The target was a DUF1801 domain-containing protein from an Acidobacteriota bacterium, possibly a single domain of the full protein. Its binding site spanned strands, loops and a helical patch, and the binder was a helical miniprotein of 83 residues.

Target sequence: MATSSDFEAIFARLRSILAPHSVRLSVKADAPDHYCLEIPLSPKVNKGFPVGWVKIGRGYVSYHFMPVYMFPELRASISQKLRARMQGKSCFNFKVVDEDLFKELEQVTEKGFAIAKDAGYEP

Starting binder: MITLEELKEKIEELKEAIIKAGGNADKYLSDFIEILDMVYDVLKEQPDAKEELRELIYEAYEEFKKNSGNPDLILKMVKDVFQ

The binder's helix 2 lay across the target's Phe49, Pro50, Trp53, Lys55 and His64 and reached the loop from Gln87 to Ser90, while helix 4 met the target's Met66 and Tyr69. All structures and changes in binding described here were computed, not measured.

## Glu34→Lys

The binder's Glu34, in helix 2, hydrogen-bonded to the target's Trp53, formed a salt bridge with Lys55 and rested against His64. The lysine variant was predicted to be a worse binder than the starting design.

Lys34 hydrogen-bonded to the target's Tyr60, Gln87 and Asn93 instead, leaving Trp53 and Lys55. Reversing the charge beside Lys55 probably cost more than the new bonds returned.

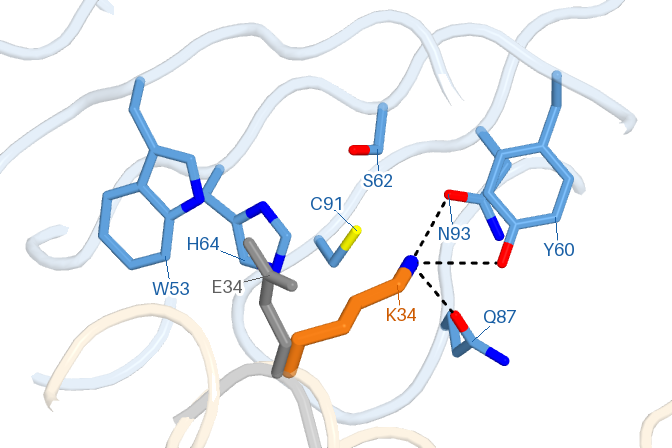
Glu34→Lys, with the old side chain in gray, the new one in orange, and target residues including Trp53, Tyr60 and His64 in blue. Only one of the repeated predictions is pictured each time, with dashes for its possible hydrogen bonds; only those that persist from model to model count as bonds in the text.

## Glu34→Asp and Lys76→Arg

This variant shortened Glu34, the partner of the target's Lys55, to aspartate, and put arginine at Lys76, a helix 4 residue hydrogen-bonded to the target's Tyr69. The pair was expected to weaken the complex greatly.

Asp34 kept the salt bridge and the bond to Trp53, whereas Arg76 only grazed Tyr69. A shorter acid may have reached its partners with poorer geometry, but either substitution could have been responsible.

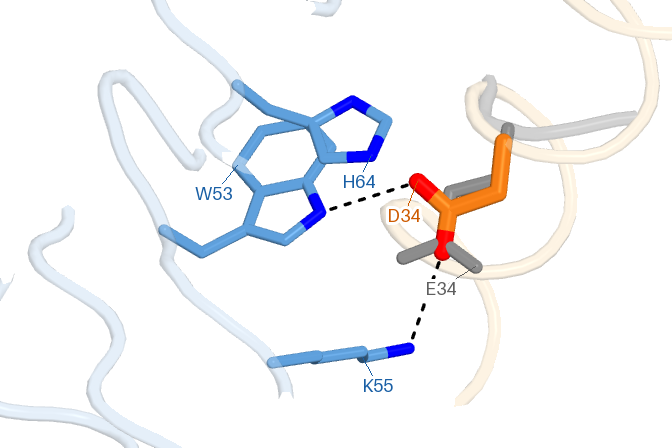
Glu34→Asp beside the target's Trp53, Lys55 and His64.

## Leu29→Val and Tyr40→Gln

In helix 2, Leu29 lay against the target's Phe49 and Pro50, and Tyr40 against its Gly88 and Lys89. Given valine and glutamine here, the binder was predicted to bind less well.

Val29 reached only Pro50, and Gln40 only Gly88. Smaller side chains presumably covered less of the target toward both ends of the helix.

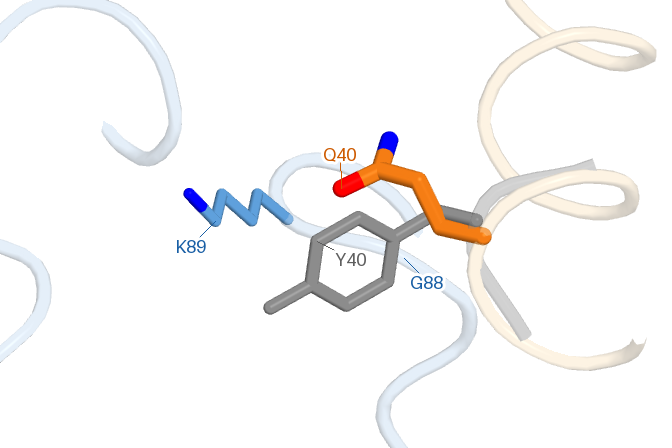
Tyr40→Gln with the target's Gly88 and Lys89.

## Asp37→Leu and Asn70→Trp

Asp37, in helix 2, hydrogen-bonded to the target's Ser90 and the backbone of Lys89. The binder's loop residue Asn70 touched the target's Lys47 and bonded to the backbone of Gly48. The variant with leucine and tryptophan was computed to be a far worse binder than the starting design.

It could not be placed reliably on the target, so its contacts were unknown. Leucine's side chain cannot form hydrogen bonds, and tryptophan may have been too bulky, but both explanations were conjecture.

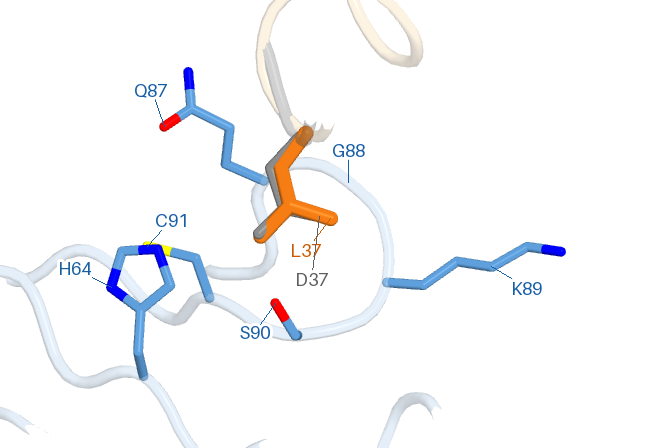
Asp37→Leu, overlaid on the earlier design's pose, near the target's His64 and Gln87 through Cys91.

## Met77→Val

Met77, in helix 4, nestled against the target's Met66 and Tyr69. Valine in its place was expected to weaken the complex substantially.

Val77 touched Tyr69 alone. This short, branched side chain probably filled the hydrophobic space less well than flexible methionine, and valine is also less suited to helices.

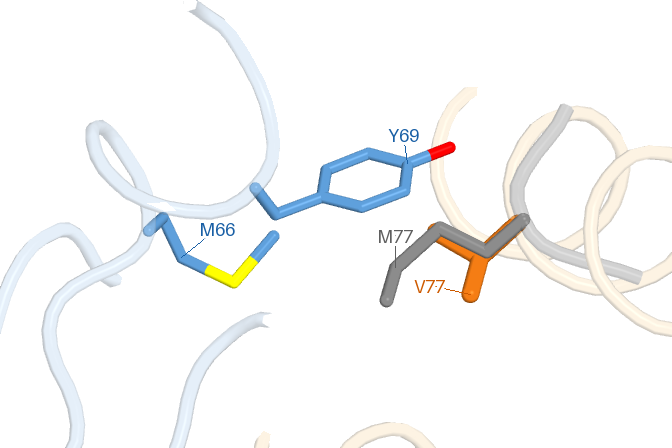
Met77→Val facing the target's Met66 and Tyr69.

## Lys76→Trp

The binder's Lys76 offered a hydrogen bond to the target's Tyr69. With tryptophan there, the design was predicted to bind worse.

Trp76 leaned on Tyr69 without that bond. The binder's Asp80 gained a salt bridge to the target's Lys89, but Asp37 lost touch with the target's Gln87, and Met77 with its Met66. The large ring seemed to disturb the surrounding fit.

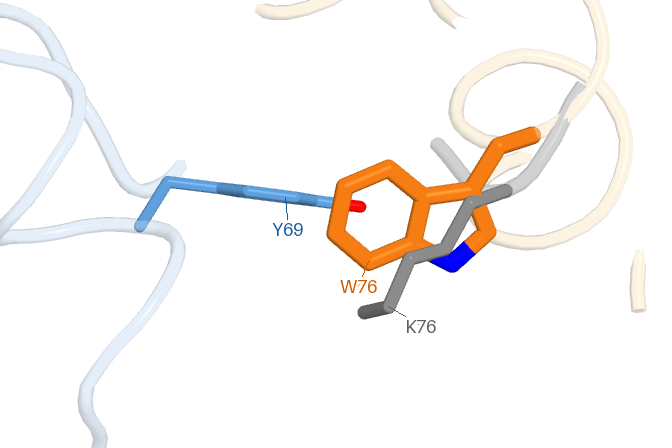
Lys76→Trp next to the target's Tyr69.

## Ile33→Val and Glu34→Gln

Ile33, in helix 2, sat against the target's Trp53 and Met66, next to the salt bridge between Glu34 and the target's Lys55. The variant that trimmed the first and neutralized the second was modelled as a much poorer binder than the starting design.

Val33 retained both neighbours, while Gln34 kept only its contact with His64. This pointed to the missing acid as the likelier cause, although the substitutions were not separated.

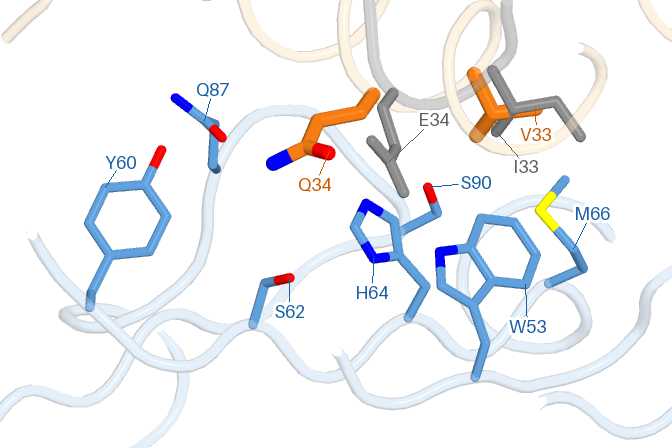
Ile33→Val and Glu34→Gln among target residues including Trp53, His64 and Met66.

## Lys27→Asn and Leu29→Gln

Early in helix 2, Lys27 had no lasting contact with the target, and Leu29 covered the target's Phe49 and Pro50. Together, asparagine and glutamine were expected to strengthen the complex, and this became the best design so far.

Asn27 hydrogen-bonded to the target's Lys28. Gln29 still covered Phe49 and Pro50 and also bonded to the backbone of Gly48, while the binder's Leu73 gained contact with the target's Tyr69. Adding polar bonds without giving up packing plausibly explained the gain. Both substitutions were carried forward.

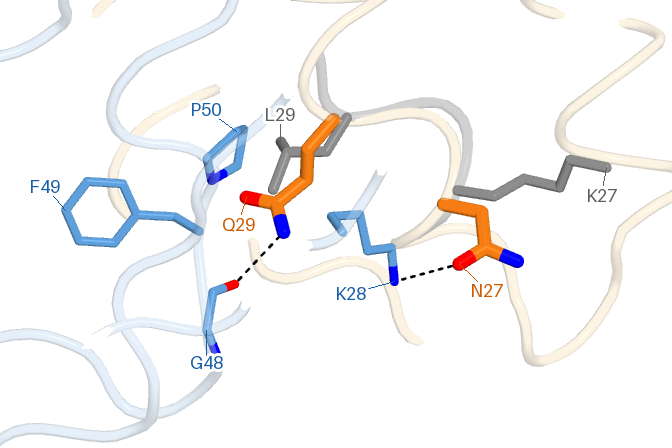
Lys27→Asn and Leu29→Gln with the target's Lys28, Gly48, Phe49 and Pro50.

## Glu34→Phe

In the updated binder, Glu34 still engaged the target's Trp53, Lys55 and His64. Given phenylalanine instead, it was predicted to bind far worse than the best design so far.

The ring settled against the target's Tyr60, His64 and Cys91, and the new hydrogen bonds from Asn27 and Gln29 disappeared. Hydrophobic contact apparently could not replace the acid's polar interactions.

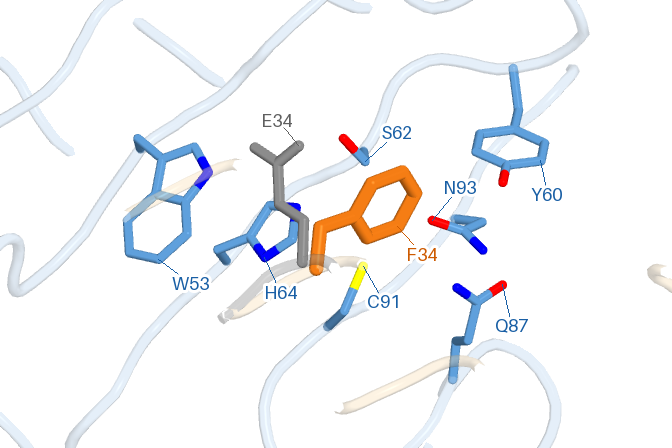
Glu34→Phe near the target's Trp53, Tyr60, His64 and Cys91.

## Glu6→Leu and Asp37→Asn

Glu6, in helix 1, made no consistent target contact, whereas Asp37 held the target's Gln87 to Ser90 loop. The doubly substituted variant was predicted to be about as good a binder as the best design so far, and was not adopted.

Leu6 stayed out of the interface, and Asn37 reproduced the bonds to Ser90 and the Lys89 backbone. Some contacts with the target's Lys47 and Phe49 lapsed without evident cost. Position 37 thus seemed to depend more on shape and hydrogen bonding than on charge.

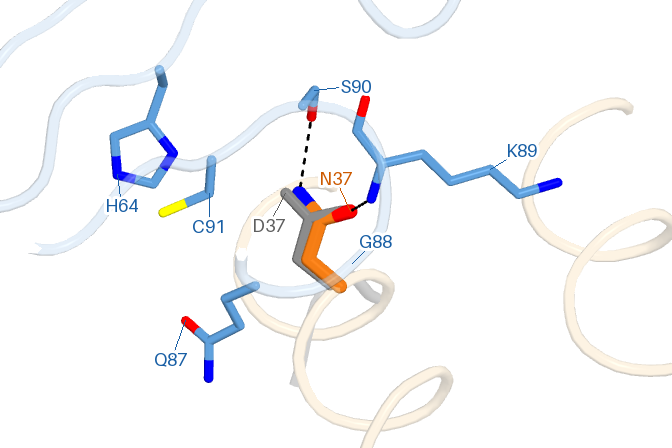
Asp37→Asn with target residues including Gln87, Gly88, Lys89 and Ser90.

## Asp26→Asn and Ala60→Val

Asp26, in helix 2, formed a salt bridge with the target's Lys47, and Ala60, in helix 3, had no regular partner on the target. These substitutions were expected to leave the complex essentially unchanged, and neither was kept.

Asn26 bonded to the backbone of the target's Gly48, the backbone of the binder's Lys76 bonded to the target's Tyr69, and Val60 remained uninvolved. The new bonds may have offset the lost salt bridge.

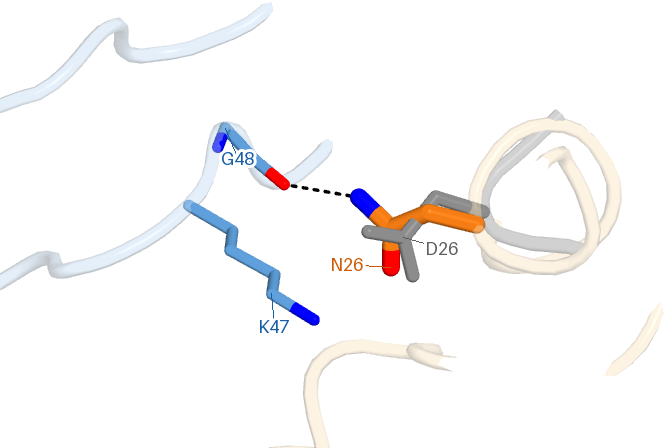
Asp26→Asn beside the target's Lys47 and Gly48.

## Glu34→Lys in a new background

Lysine again replaced Glu34, the partner of the target's Trp53 and Lys55, now in the binder carrying Asn27 and Gln29. So altered, it was predicted to bind far worse than the best design so far.

Lys34 once more turned to the target's Tyr60, Gln87 and Asn93, and both Asn27 and Gln29 lost their hydrogen bonds. As with phenylalanine, this suggested that Glu34 helped to position the early part of helix 2.

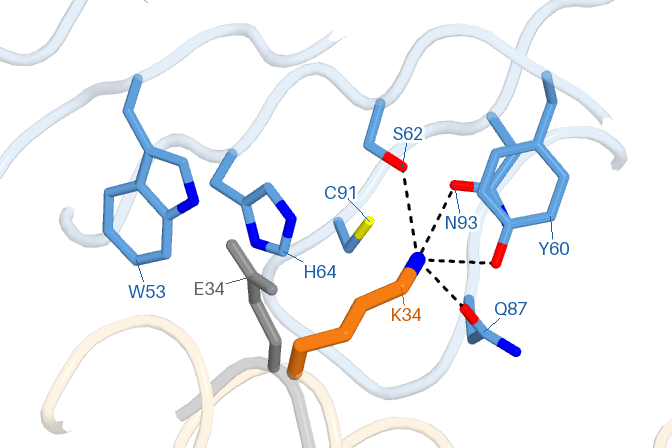
Glu34→Lys among the target's Trp53, Tyr60, His64, Gln87 and Asn93.

## Asp37→Trp and Met77→Phe

Aromatic residues replaced Asp37, which bonded to the target's Lys89 backbone and Ser90, and Met77, which touched its Met66 and Tyr69. This variant was computed to be a far worse binder than the best design so far.

Trp37 kept a bond to Ser90 and reached Tyr69 but lost the backbone bond. Phe77 retained methionine's partners, while the binder's Leu73 parted from Met66. Crowding was a plausible cause, since both rings met Tyr69.

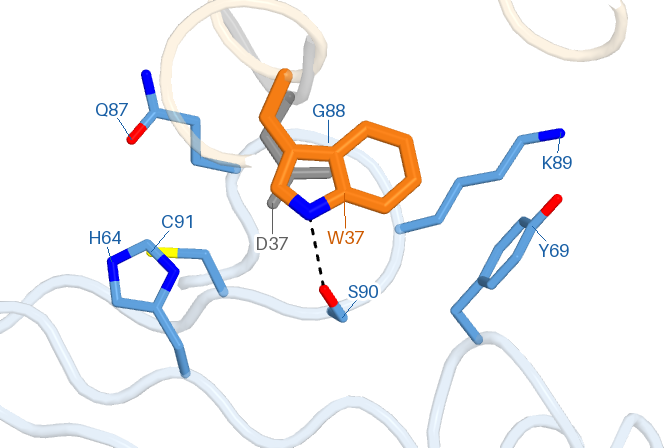
Asp37→Trp with the target's Tyr69, Gly88, Lys89 and Ser90.

## Glu6→Asp and Gln29→Leu

Glu6, outside the interface, became aspartate. Gln29, which bonded to the target's Gly48 and covered Phe49 and Pro50, reverted to leucine. The combination was expected to weaken the complex.

Leu29 touched only Pro50, and Asn27 lost its bond to the target's Lys28. Because Asp6 made no stable contact, the reversion was the likelier cause, suggesting that Gln29 also supported its neighbour's interaction.

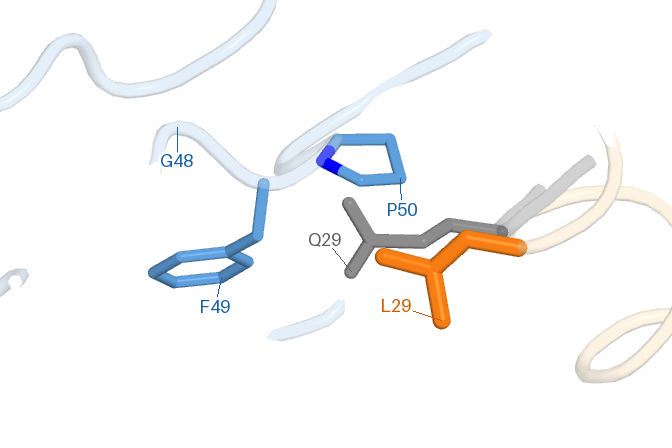
Gln29→Leu next to the target's Gly48, Phe49 and Pro50.

## Leu73→Ile

Leu73, in helix 4, lay among the target's Phe49, Met66 and Tyr69. Given isoleucine, the binder was predicted to bind better, and this variant was carried forward as the best design so far.

Ile73 kept Phe49 and Met66 and exchanged Tyr69 for Met70. Nearby, the binder's Asn70 backbone and Asp72 bonded to the target's Asn46, and Pro71 took over from Asn70 against the target's Lys47, although Met77 no longer reached Met66. Moving the side chain's branch point probably seated this end of the helix and the adjoining loop more snugly.

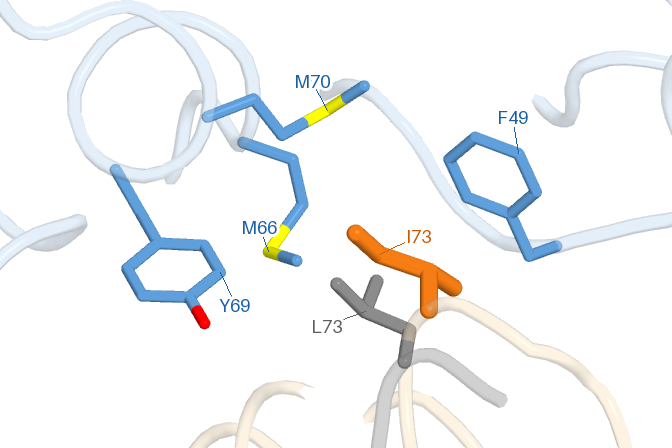
Leu73→Ile with the target's Phe49, Met66, Tyr69 and Met70.

## Gln29→Glu and Ile33→Thr

Gln29 hydrogen-bonded to the backbone of the target's Gly48, and Ile33 rested on its Trp53 and Met66. The variant with glutamate and threonine was modelled as a worse binder than the best design so far.

Both residues kept their packing partners, but Glu29 lacked the Gly48 bond, and the binder's Asn70 moved from the target's Asn46 back to Lys47 and Gly48. Charged glutamate cannot donate a hydrogen bond as glutamine does, and threonine brought a hydroxyl to a hydrophobic patch, so either might have contributed.

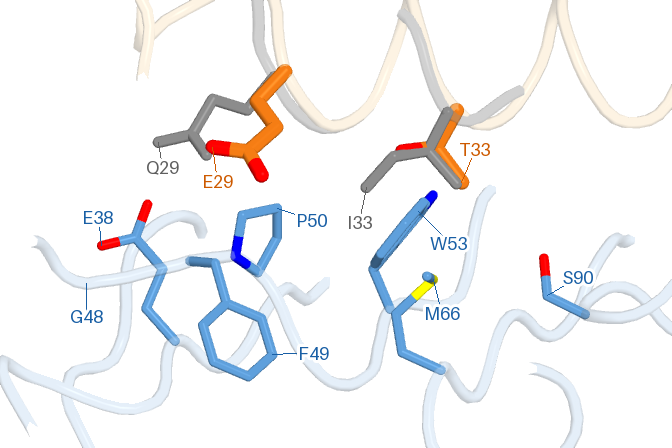
Gln29→Glu and Ile33→Thr near the target's Gly48, Phe49, Pro50, Trp53 and Met66.

## Ser30→Asp

Ser30, in helix 2, fitted against the target's Pro50 and Trp53. Aspartate there was expected to weaken the complex sharply.

Asp30 had the same neighbours, but amid several shifts Asn27 lost its bond to the target's Lys28, and Asp37 its bond to the Ser90 backbone. A larger, charged group was probably costly to bury against this nonpolar surface, though its own contacts did not explain the size of the loss.

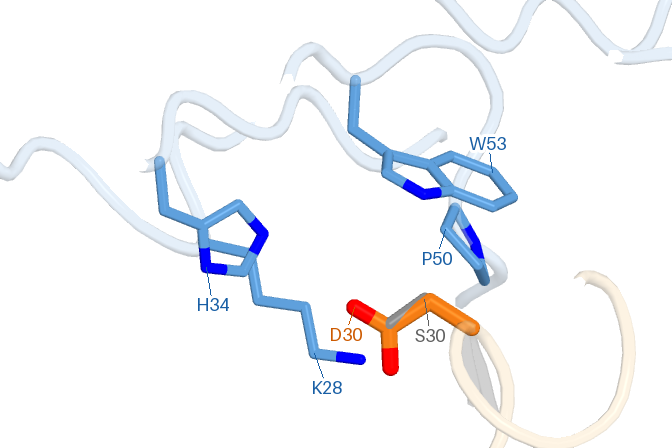
Ser30→Asp with the target's Lys28, His34, Pro50 and Trp53.

## Asp37→Ser

Asp37 lay against the target's Gln87 and Gly88 and hydrogen-bonded to the Ser90 side chain and the backbones of Lys89 and Ser90. With serine, the binder was predicted to bind far worse than the best design so far.

Ser37 made no persistent contact, the binder shifted on the target, and Asp26 lost its salt bridge to the target's Lys47. Serine was probably too short to reach the loop that both aspartate and asparagine had held.

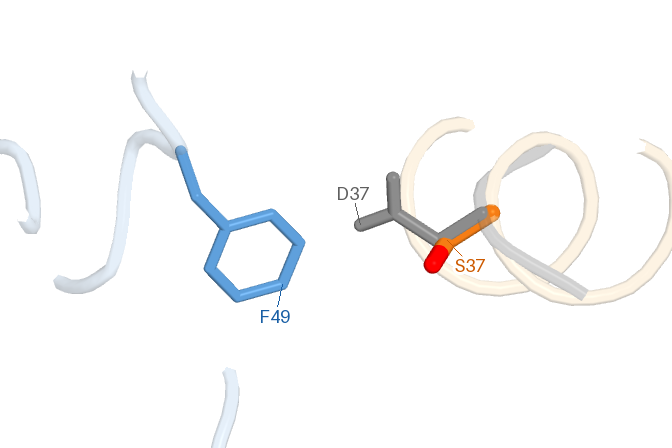
Asp37→Ser, with the earlier binder overlaid on the variant's pose and the target's Phe49 drawn.

## The resulting design

The best design overall carried Lys27→Asn, Leu29→Gln and Leu73→Ile, and was predicted to bind better than the starting design, with a confidently modelled interface.

Final binder: MITLEELKEKIEELKEAIIKAGGNADNYQSDFIEILDMVYDVLKEQPDAKEELRELIYEAYEEFKKNSGNPDIILKMVKDVFQ

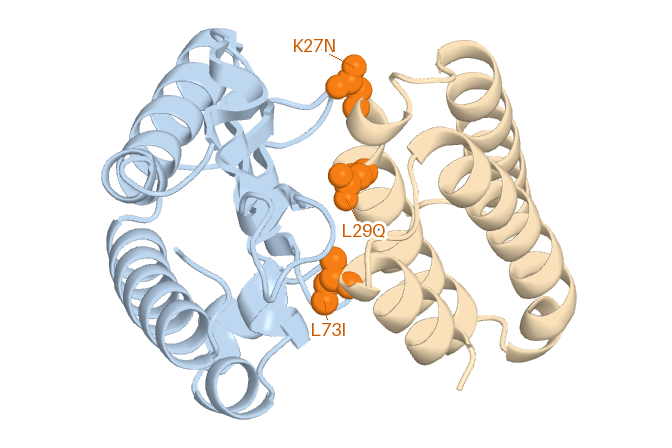
The whole final complex, with the target in pale blue, the binder in pale orange and the side chains that differ from the start as orange spheres.

## What the target wanted from a binder

The predictions favored two polar anchors on the binder's helix 2. Glutamate at position 34 engaged the target's Trp53, Lys55 and His64, and every variant that replaced it fared worse. Position 37 suited aspartate or asparagine, sized to hydrogen-bond to the target's Lys89 backbone and Ser90. Earlier in the helix, they favored Asn27 together with Gln29, which added bonds to the target's Lys28 and Gly48 while keeping Phe49 and Pro50 covered. Small, neutral Ser30 and hydrophobic Ile33 were retained against the target's Trp53.

On helix 4, the predictions favored closely fitting hydrophobic side chains: isoleucine at 73 against the target's Phe49, Met66 and Met70, and methionine at 77 against its Tyr69. They argued against a positive or aromatic residue at 34, aspartate at 30, serine at 37, valine at 77 and tryptophan at 76. Bulky hydrophobic residues at 37 also looked unfavorable, though they were tried only alongside other substitutions.